The target is E7359_03390, a protein of the UPF0102 family from Eubacteriales.

Target sequence: MNNHVVGILGEKLAVKYLKKNGYKILENNYKNKIGEIDIICLDKISKETVFIEVKSRETLAYGLPSEAVDFKKQKKIRDVASLYLLINKKYDDKVRFDVLEIVDKKIYNHIKYAF

Its site for the binder, a nanobody, lies along a helix and takes in nearby loops and a strand.

Starting binder sequence: EVQLVESGGGVVQPGGSLRLSCAASGFYFYIYSMYWYRQAAGIERELIASIKISGRTTYVDSVKGRFTISRDNSENTMYLQMNSLRAEDTGLYYCAKPEKLVGDRQPPPPLSEYVWGQGTLVTVSS

Modelled complex:
């Protein structure tokens, strides 16, 4: 299974997980002139606008999922998010950046405030 | 690399005017709130004015009605128009970019969470 198909399946699983766990999906595969964010959602409990990076792997064959989002990608995601907030006039939103890890077609971990 | 370059400082008489500029590069200027701070000798940098991504501005009480912050996103430049200058306005004026996203109504970050320019000196004296 190529990385493109694994990524699409992972994002679909992430959306299902988020809906089941009290989030409202705002955007899926969001893109603007700065870059991309996998999922943007509202945490209905905390009232935070949440920017989700989805990390998918088919197996743990090579050990644990190892990829923290590197600092360059973190900065890119923050800039994409900032433009999203500007475009949608959500200047006052409380925001959060999370990582959802998926291994073997299952949610492995949801790291809140990942960066 | 983020760079902030202030200019426009100088010596001016009380009651006079100066216009400070901050030329920004190395980041998407228009998606960041931007700040002017000043530092008089022997004291901590103090917030003077802010301009948010929405265009909303804030000022410390001592400069309200005398100073105007503005920005030109097409030129990646922030300005501080300073009118009716007083001796107590003497100090080193800094342009500041927050390192992280700051919402329009959230308080300014701690001083350690900015990228700073080198500052431009304003001296108000007879």
């Amino acid at each position: 299974m190529n990385n493109h198909v694994v990524g699409i399946l992972g994002e679909k699983l992430a959306v299902k997980y988020l809906k089941k766990n009290g989030y409202k999906i705002l955007e899926n595969n969001y893109k603007n002139k700065i870059g991309e964010i996998d999922i943007i959602c509202l945490d209905k409990i905390s009232k935070e606008t949440v920017f989700i990076e989805v990390k998918s792997r088919e197996t743990l064959a090579y050990g644990l999922p190892s990829e923290a989002v590197d600092f360059k990608k973190q900065k890119k995601i923050r800039d994409v998010a900032s433009l999203y907030l500007l475009i949608n006039k959500k200047y006052d939103d409380k925001v959060r950046f999370d990582v959802l890890e998926i291994v073997d077609k299952k949610i492995y971990n949801h790291i809140k405030y990942a960066f | 690399e983020v760079q902030l370059v202030e200019s426009g400082g100088g010596v001016v008489q009380p009651g006079g005017s100066l216009r400070l500029s901050c030329a920004a590069s190395g980041f998407y200027f228009y998606i960041y709130s931007m700040y002017w701070y000043r530092q008089a000798a022997g004291i901590e940098r103090e917030l003077i004015a802010s301009i948010k991504i929405s265009g909303r501005t804030t000022y410390v009480d001592s400069v309200k009605g005398r100073f105007t912050i503005s920005r030109d996103n097409s030129e990646n430049t922030m300005y501080l128009q300073m009118n009716s200058l007083r001796a107590e306005d003497t100090g080193l004026y800094y342009c500041a970019k927050p390192e992280k996203l700051v919402g329009d109504r959230q308080p300014p970050p701690p001083l350690s969470e900015y990228v700073w320019g080198q500052g431009t000196l304003v001296t108000v004296s007879s």

Residues are numbered sequentially along each chain, without an antibody numbering scheme. On the target, the helix presents R78, D79, S82 and the leucines L83, L85 and L86. The strand supplies V95, and the loops add K33, I34, Y91 and D92.

All structures and binding changes described here are computational predictions, not experimental observations. Each variant makes one change to the running best binder, which at first is the starting design.

## L101->V

Binder L101, in CDR3, rests against target S82, L85 and V95. Is the L101->V variant predicted to bind more tightly than the running best?

Result: No; predicted binding is weaker, and L101 stays. The model cannot place this variant reliably, so its contacts are unknown. Valine is shorter and may fail to reach the hydrophobic patch.

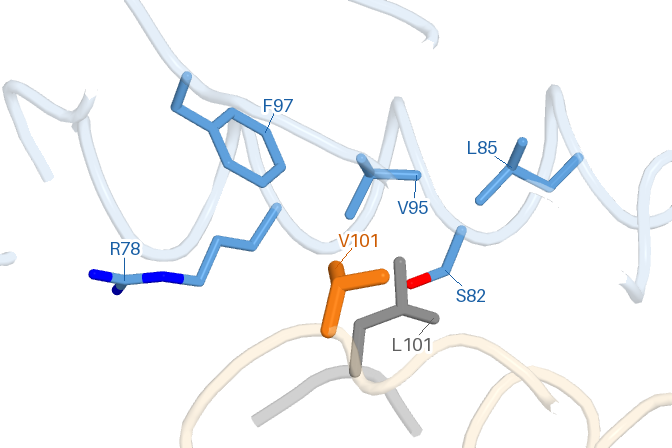
L101->V, with the binder's old side chain in gray, the new one in orange, and target R78, S82, L85, V95 and F97 in blue. Each close-up shows one of several predicted models, with close polar atoms joined by dashes; the discussion ignores those that don't recur across predictions.

## S54->M

Binder S54, in CDR2, lies against target Y91. Would S54->M help or hurt the interaction?

Result: Hurt, by prediction, so the change is dropped. No trustworthy arrangement of the complex emerges. A long methionine may need more room than there is beside the target's tyrosine.

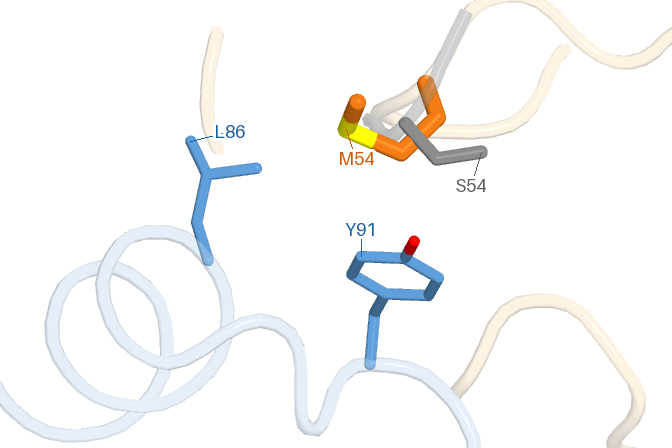
S54->M beside target L86 and Y91.

## S54->D

The same binder serine, touching target Y91, now becomes an acid. Does S54->D cost us anything in binding?

Result: Yes, predicted binding falls, and S54 stays. The binder's placement is again uncertain. Aspartate may be too bulky here, or its charge may be costly to shield from water.

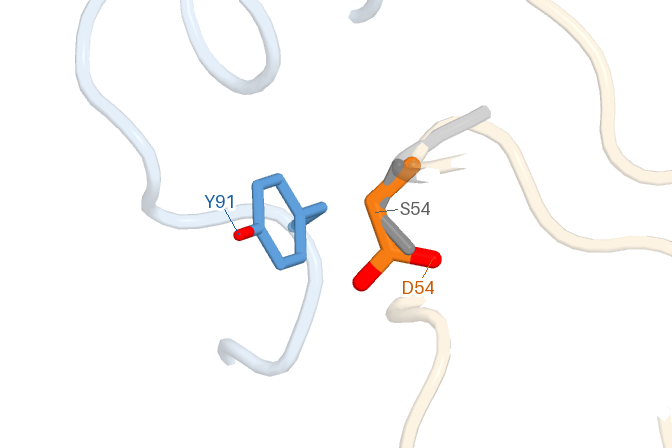
S54->D beside target Y91.

## L101->F

Binder L101 meets target S82, L85 and V95. Is the L101->F variant expected to bind more tightly than the running best?

Result: Yes, it is predicted to bind more tightly and becomes the running best. F101 touches the same target residues, so the gain probably comes from a broad ring filling that patch more fully.

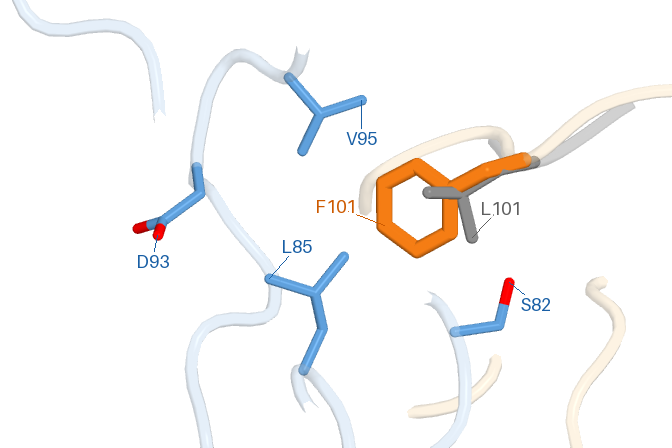
L101->F among target S82, L85, D93 and V95.

## Y30->F

In the running best, binder Y30 of CDR1 leans on target L86. Would Y30->F, which removes its hydroxyl, help or hurt?

Result: Neither, really, in the model, and Y30 stays. F30 contacts target K33, L83 and L86. The longer list of neighbors brings no clear gain, and the hydroxyl appears dispensable.

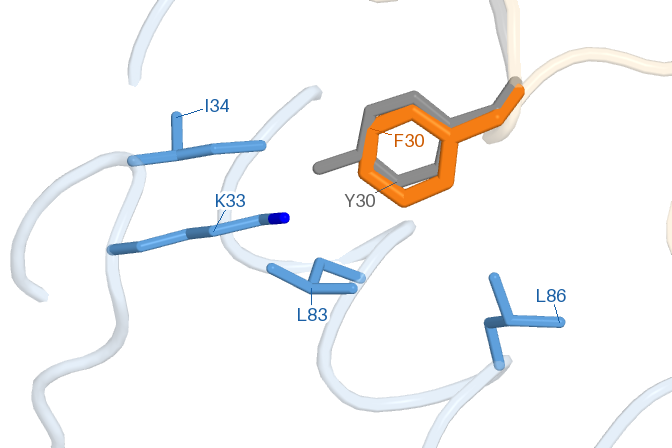
Y30->F near target K33, I34, L83 and L86.

## I53->R

Binder I53, in CDR2, touches target Y91. Does I53->R cost us anything in binding?

Result: No cost; predicted binding holds, but without a gain I53 stays. R53 trades the contact with target Y91 for hydrogen bonds to the side chain and backbone of target S82. The backbone of binder I31 also bonds to that serine, while binder Y28 leaves target D79. The new bonds may simply offset the lost packing.

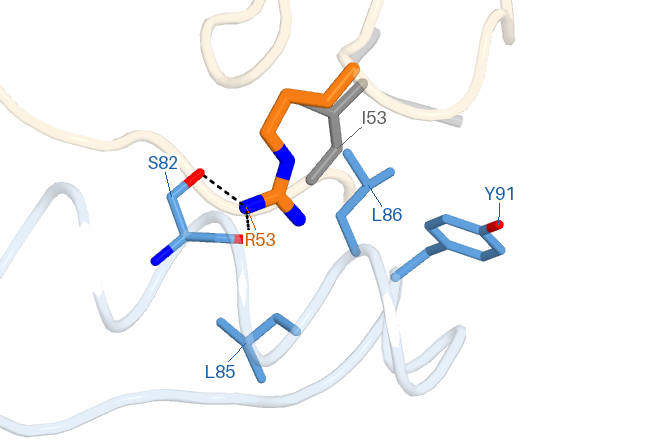
I53->R near target S82, L85, L86 and Y91.

## Y30->N

Binder Y30 still sits against target L86. Does the Y30->N variant bind more tightly than the running best in the model?

Result: No; modelled binding is weaker, and Y30 is retained. There is no dependable structure to inspect. Since phenylalanine is tolerated and small, polar asparagine is not, the target's leucine probably needs a broad nonpolar partner.

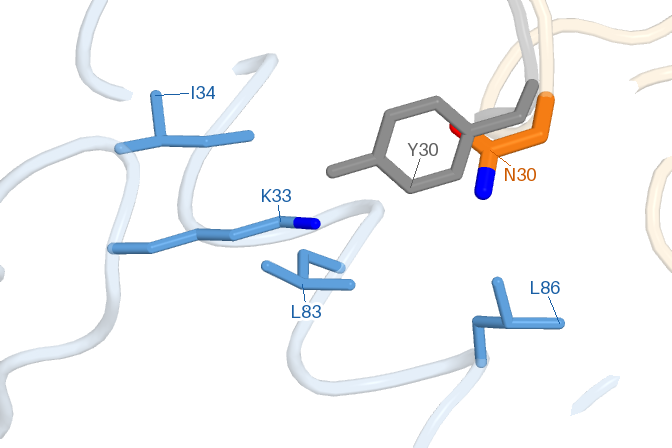
Y30->N near target K33, I34, L83 and L86.

## R105->G

Binder R105, in CDR3, lies against target D92 and forms a salt bridge with it. Would R105->G help or hurt the interaction?

Result: Neither, really; predicted binding is about the same, and R105 stays. G105 makes a backbone hydrogen bond to target D92. The salt bridge may be worth little because water competes for both charges.

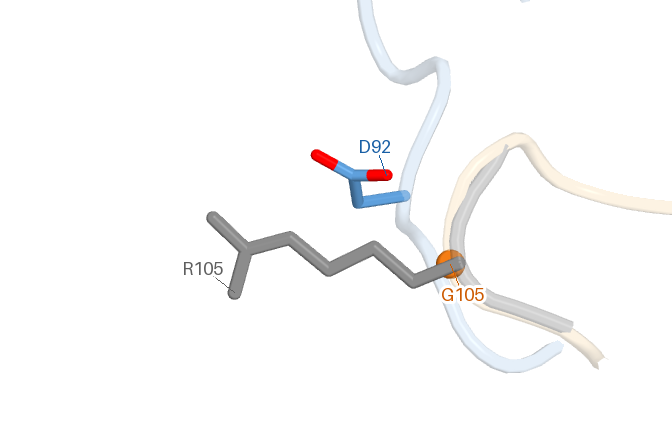
R105->G beside target D92.

## F29->S

Binder F29, in CDR1, has no consistent contact with the target. Does F29->S cost us anything in binding?

Result: No, it gains predicted binding and is carried forward. S29 has no consistent contact either, but other residues find new partners. Binder V2 now touches target K75, and the backbone of binder G26 hydrogen-bonds to that lysine. Binder Y28 gains target K33 and loses target D79. Removing the bulky ring may let CDR1 settle differently against the target.

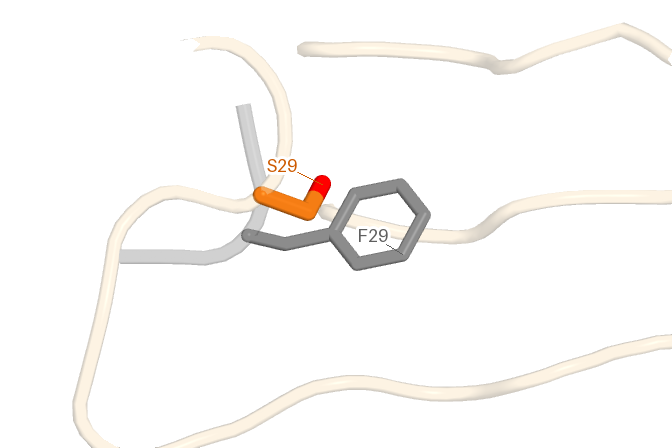
F29->S, with no target residue close enough to be drawn.

## I53->M

Binder I53 still contacts target Y91. Is the I53->M variant predicted to bind more tightly than the running best?

Result: Yes, computed binding is tighter, and this is the new running best. M53 keeps target Y91 and adds target S82 and L86. Methionine is flexible like arginine but nonpolar like isoleucine, which plausibly lets it reach the helix while keeping its hydrophobic packing.

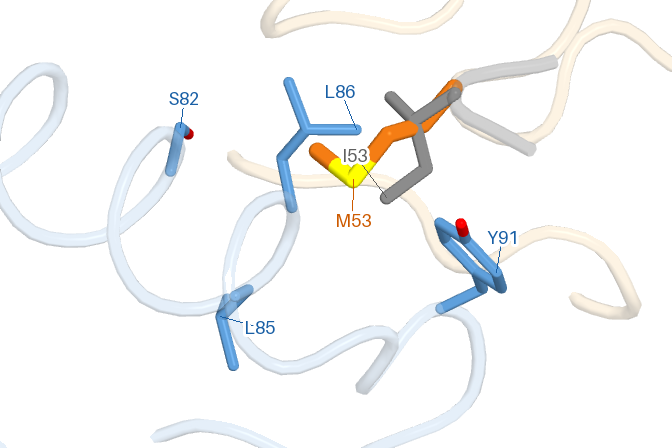
I53->M near target S82, L85, L86 and Y91.

## F101->L

Binder F101 now nestles against target L85, Y91 and V95. Would F101->L, a return to the starting residue, help or hurt?

Result: Hurt, according to the prediction, so F101 stays. L101 touches target S82, L85, V95 and F97 but misses Y91. Binder K100 parts from target R78, ending both a packing contact and a close pairing of like charges, and binder D104 loses its backbone hydrogen bond to target D92. The ring may help seat CDR3 as a whole.

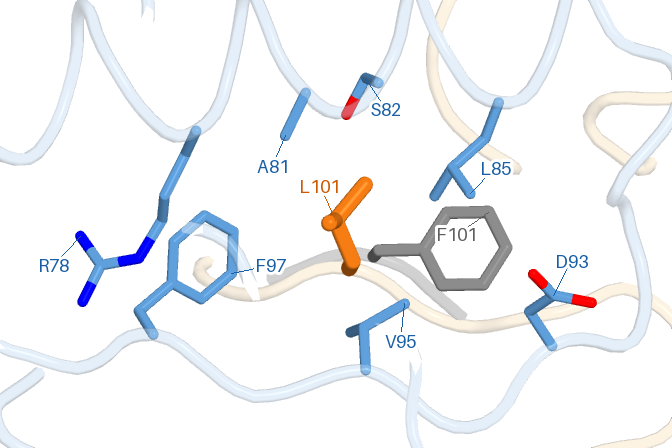
F101->L among target R78, S82, L85, V95 and F97.

## Y28->F

Binder Y28, in CDR1, lies along target K33 and I34. Does Y28->F cost us anything in binding?

Result: No cost; modelled binding holds, and the running best keeps Y28. F28 has the same partners, suggesting that the ring does the work and the hydroxyl adds little.

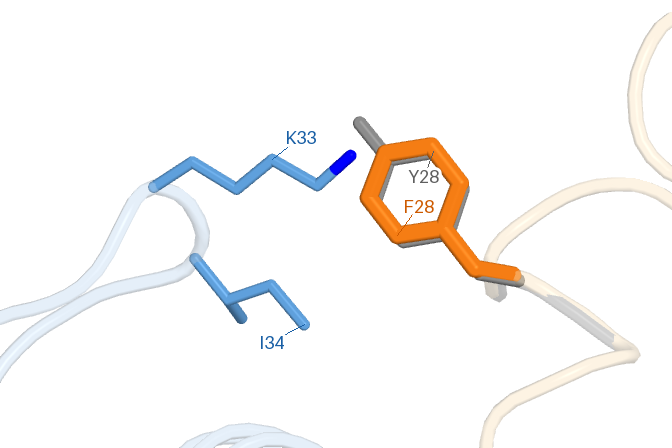
Y28->F beside target K33 and I34.

## F27->N

Binder F27, in CDR1, only grazes target D79. Is the F27->N variant expected to bind more tightly than the running best?

Result: No; predicted binding is far weaker, and F27 stays. N27 makes no lasting target contact, and binder Y32 no longer rests on target S82. The phenylalanine's faint contact cannot explain so large a loss; it may instead support the shape of CDR1 from within.

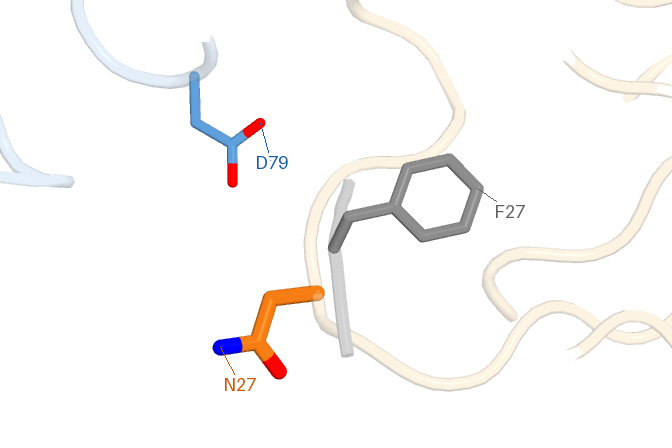
F27->N near target D79.

## E99->Y

Binder E99, in CDR3, makes only glancing contact with target R78. Would E99->Y help or hurt the interaction?

Result: Neither, really, by prediction, so E99 remains. Y99 also just brushes target R78. Apparently neither the acid nor the ring engages that arginine enough to have an advantage.

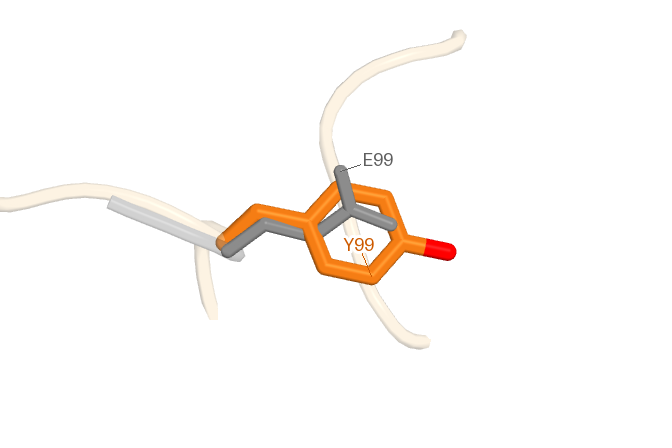
E99->Y, with no target residue near enough to be shown.

## F101->M

Binder F101 contacts target L85, Y91 and V95. Does F101->M cost us anything in binding?

Result: Yes, computed binding drops, and F101 is kept. M101 holds target L85 and V95 but exchanges target Y91 for F97. Binder Y32 also loses target S82, and binder M53 loses target Y91. Taken with valine and leucine, this suggests that the site favors the size and flatness of a ring beyond hydrophobicity alone.

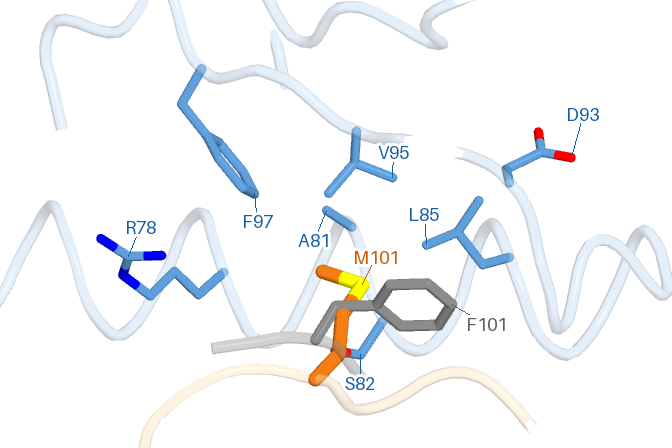
F101->M among target R78, S82, L85, V95 and F97.

## S54->V

Binder S54 remains next to target Y91. Is the S54->V variant predicted to bind more tightly than the running best?

Result: No; modelled binding is weaker, and S54 stays. V54 still touches target Y91, but neighboring binder M53 loses target S82. Methionine, aspartate and valine are all larger than serine, so crowding is a plausible common cause.

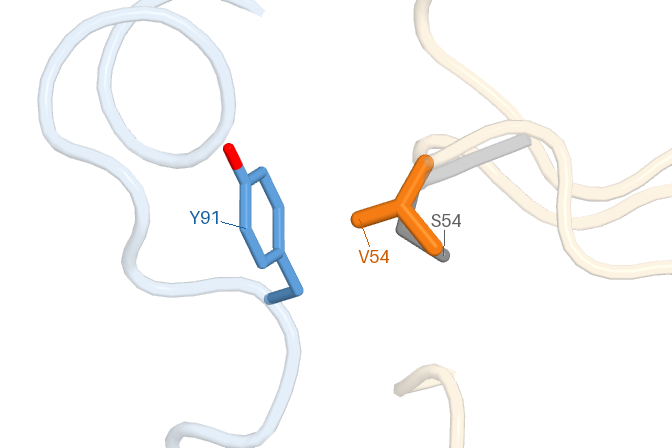
S54->V beside target Y91.

## F27->M

Binder F27 has just a marginal contact with target D79. Would F27->M help or hurt the interaction?

Result: Hurt, in the model, and the change is set aside. M27 merely skims target K75, so direct contacts again explain little. The loss is smaller than with asparagine, as might be expected if a nonpolar chain partly replaces the ring's support of the loop.

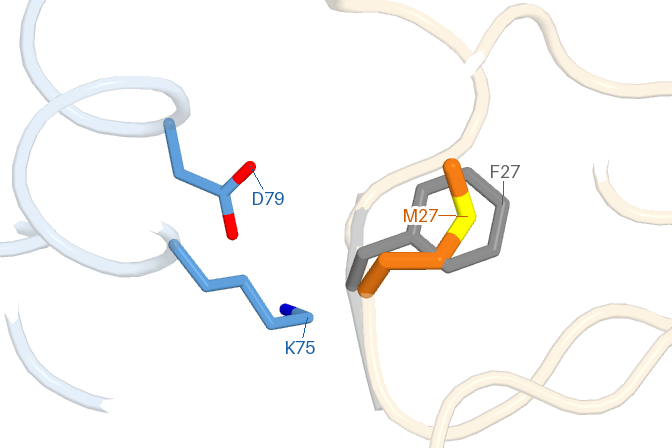
F27->M near target K75 and D79.

## Y32->Q

Binder Y32, in CDR1, hydrogen-bonds to target D79 and rests on target S82. Does Y32->Q cost us anything in binding?

Result: Yes, a great deal of predicted binding is lost, and Y32 stays. Q32 scarcely reaches either partner, and binder Y28 loses target K33. Glutamine can form hydrogen bonds too, but tyrosine's rigid ring probably holds its donor in position while also packing against the helix.

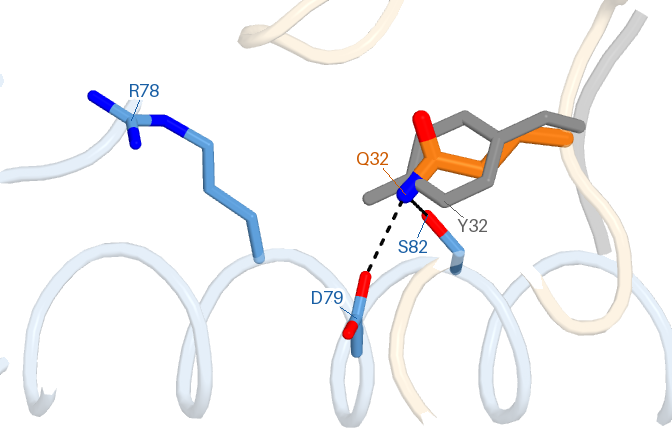
Y32->Q near target R78, D79 and S82.

## What this target wants

The overall best design carries L101->F, F29->S and I53->M. It is predicted to bind far better than the starting design, with moderate confidence in the modelled interface.

Final binder sequence: EVQLVESGGGVVQPGGSLRLSCAASGFYSYIYSMYWYRQAAGIERELIASIKMSGRTTYVDSVKGRFTISRDNSENTMYLQMNSLRAEDTGLYYCAKPEKFVGDRQPPPPLSEYVWGQGTLVTVSS

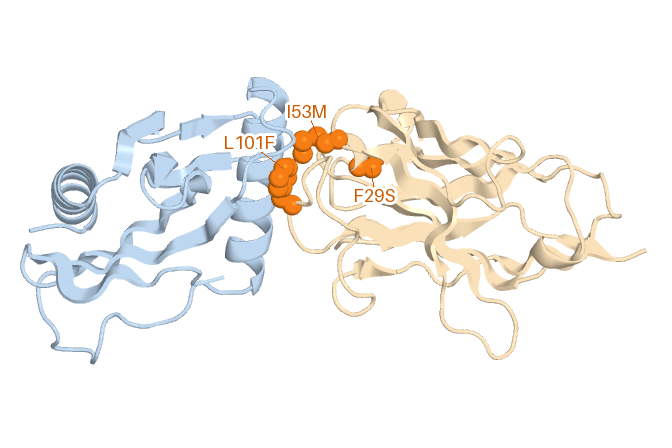
The whole final complex, with the target in pale blue, the binder in pale orange, and the changed side chains S29, M53 and F101 as orange spheres.

The predictions favor nonpolar side chains shaped to fit the target's helix and the surface beside it. Binder position 101 does best with an aromatic ring against target L85, Y91 and V95. Binder position 53 does best with a flexible methionine spanning target S82, L86 and Y91, with a small serine next to it at 54.

In the binder's CDR1, the predictions favor tyrosine at 32, bonded to target D79, and accept either tyrosine or phenylalanine at 28 and 30. They also favor phenylalanine at 27 and serine at 29, which hardly meet the target and probably act through loop shape. Binder I31 lies on the target helix and binder D104 makes backbone hydrogen bonds to target Y91 and D92, but no variant tests their importance.

The changes to avoid in the binder, on these predictions, are smaller aliphatic residues or methionine at 101, larger side chains at 54, and loss of the ring at 27, 30 or 32. Extra hydrogen bonds from position 53 and the salt bridge from position 105 bring no clear predicted advantage, so a polar contact should not be assumed to help just because it forms.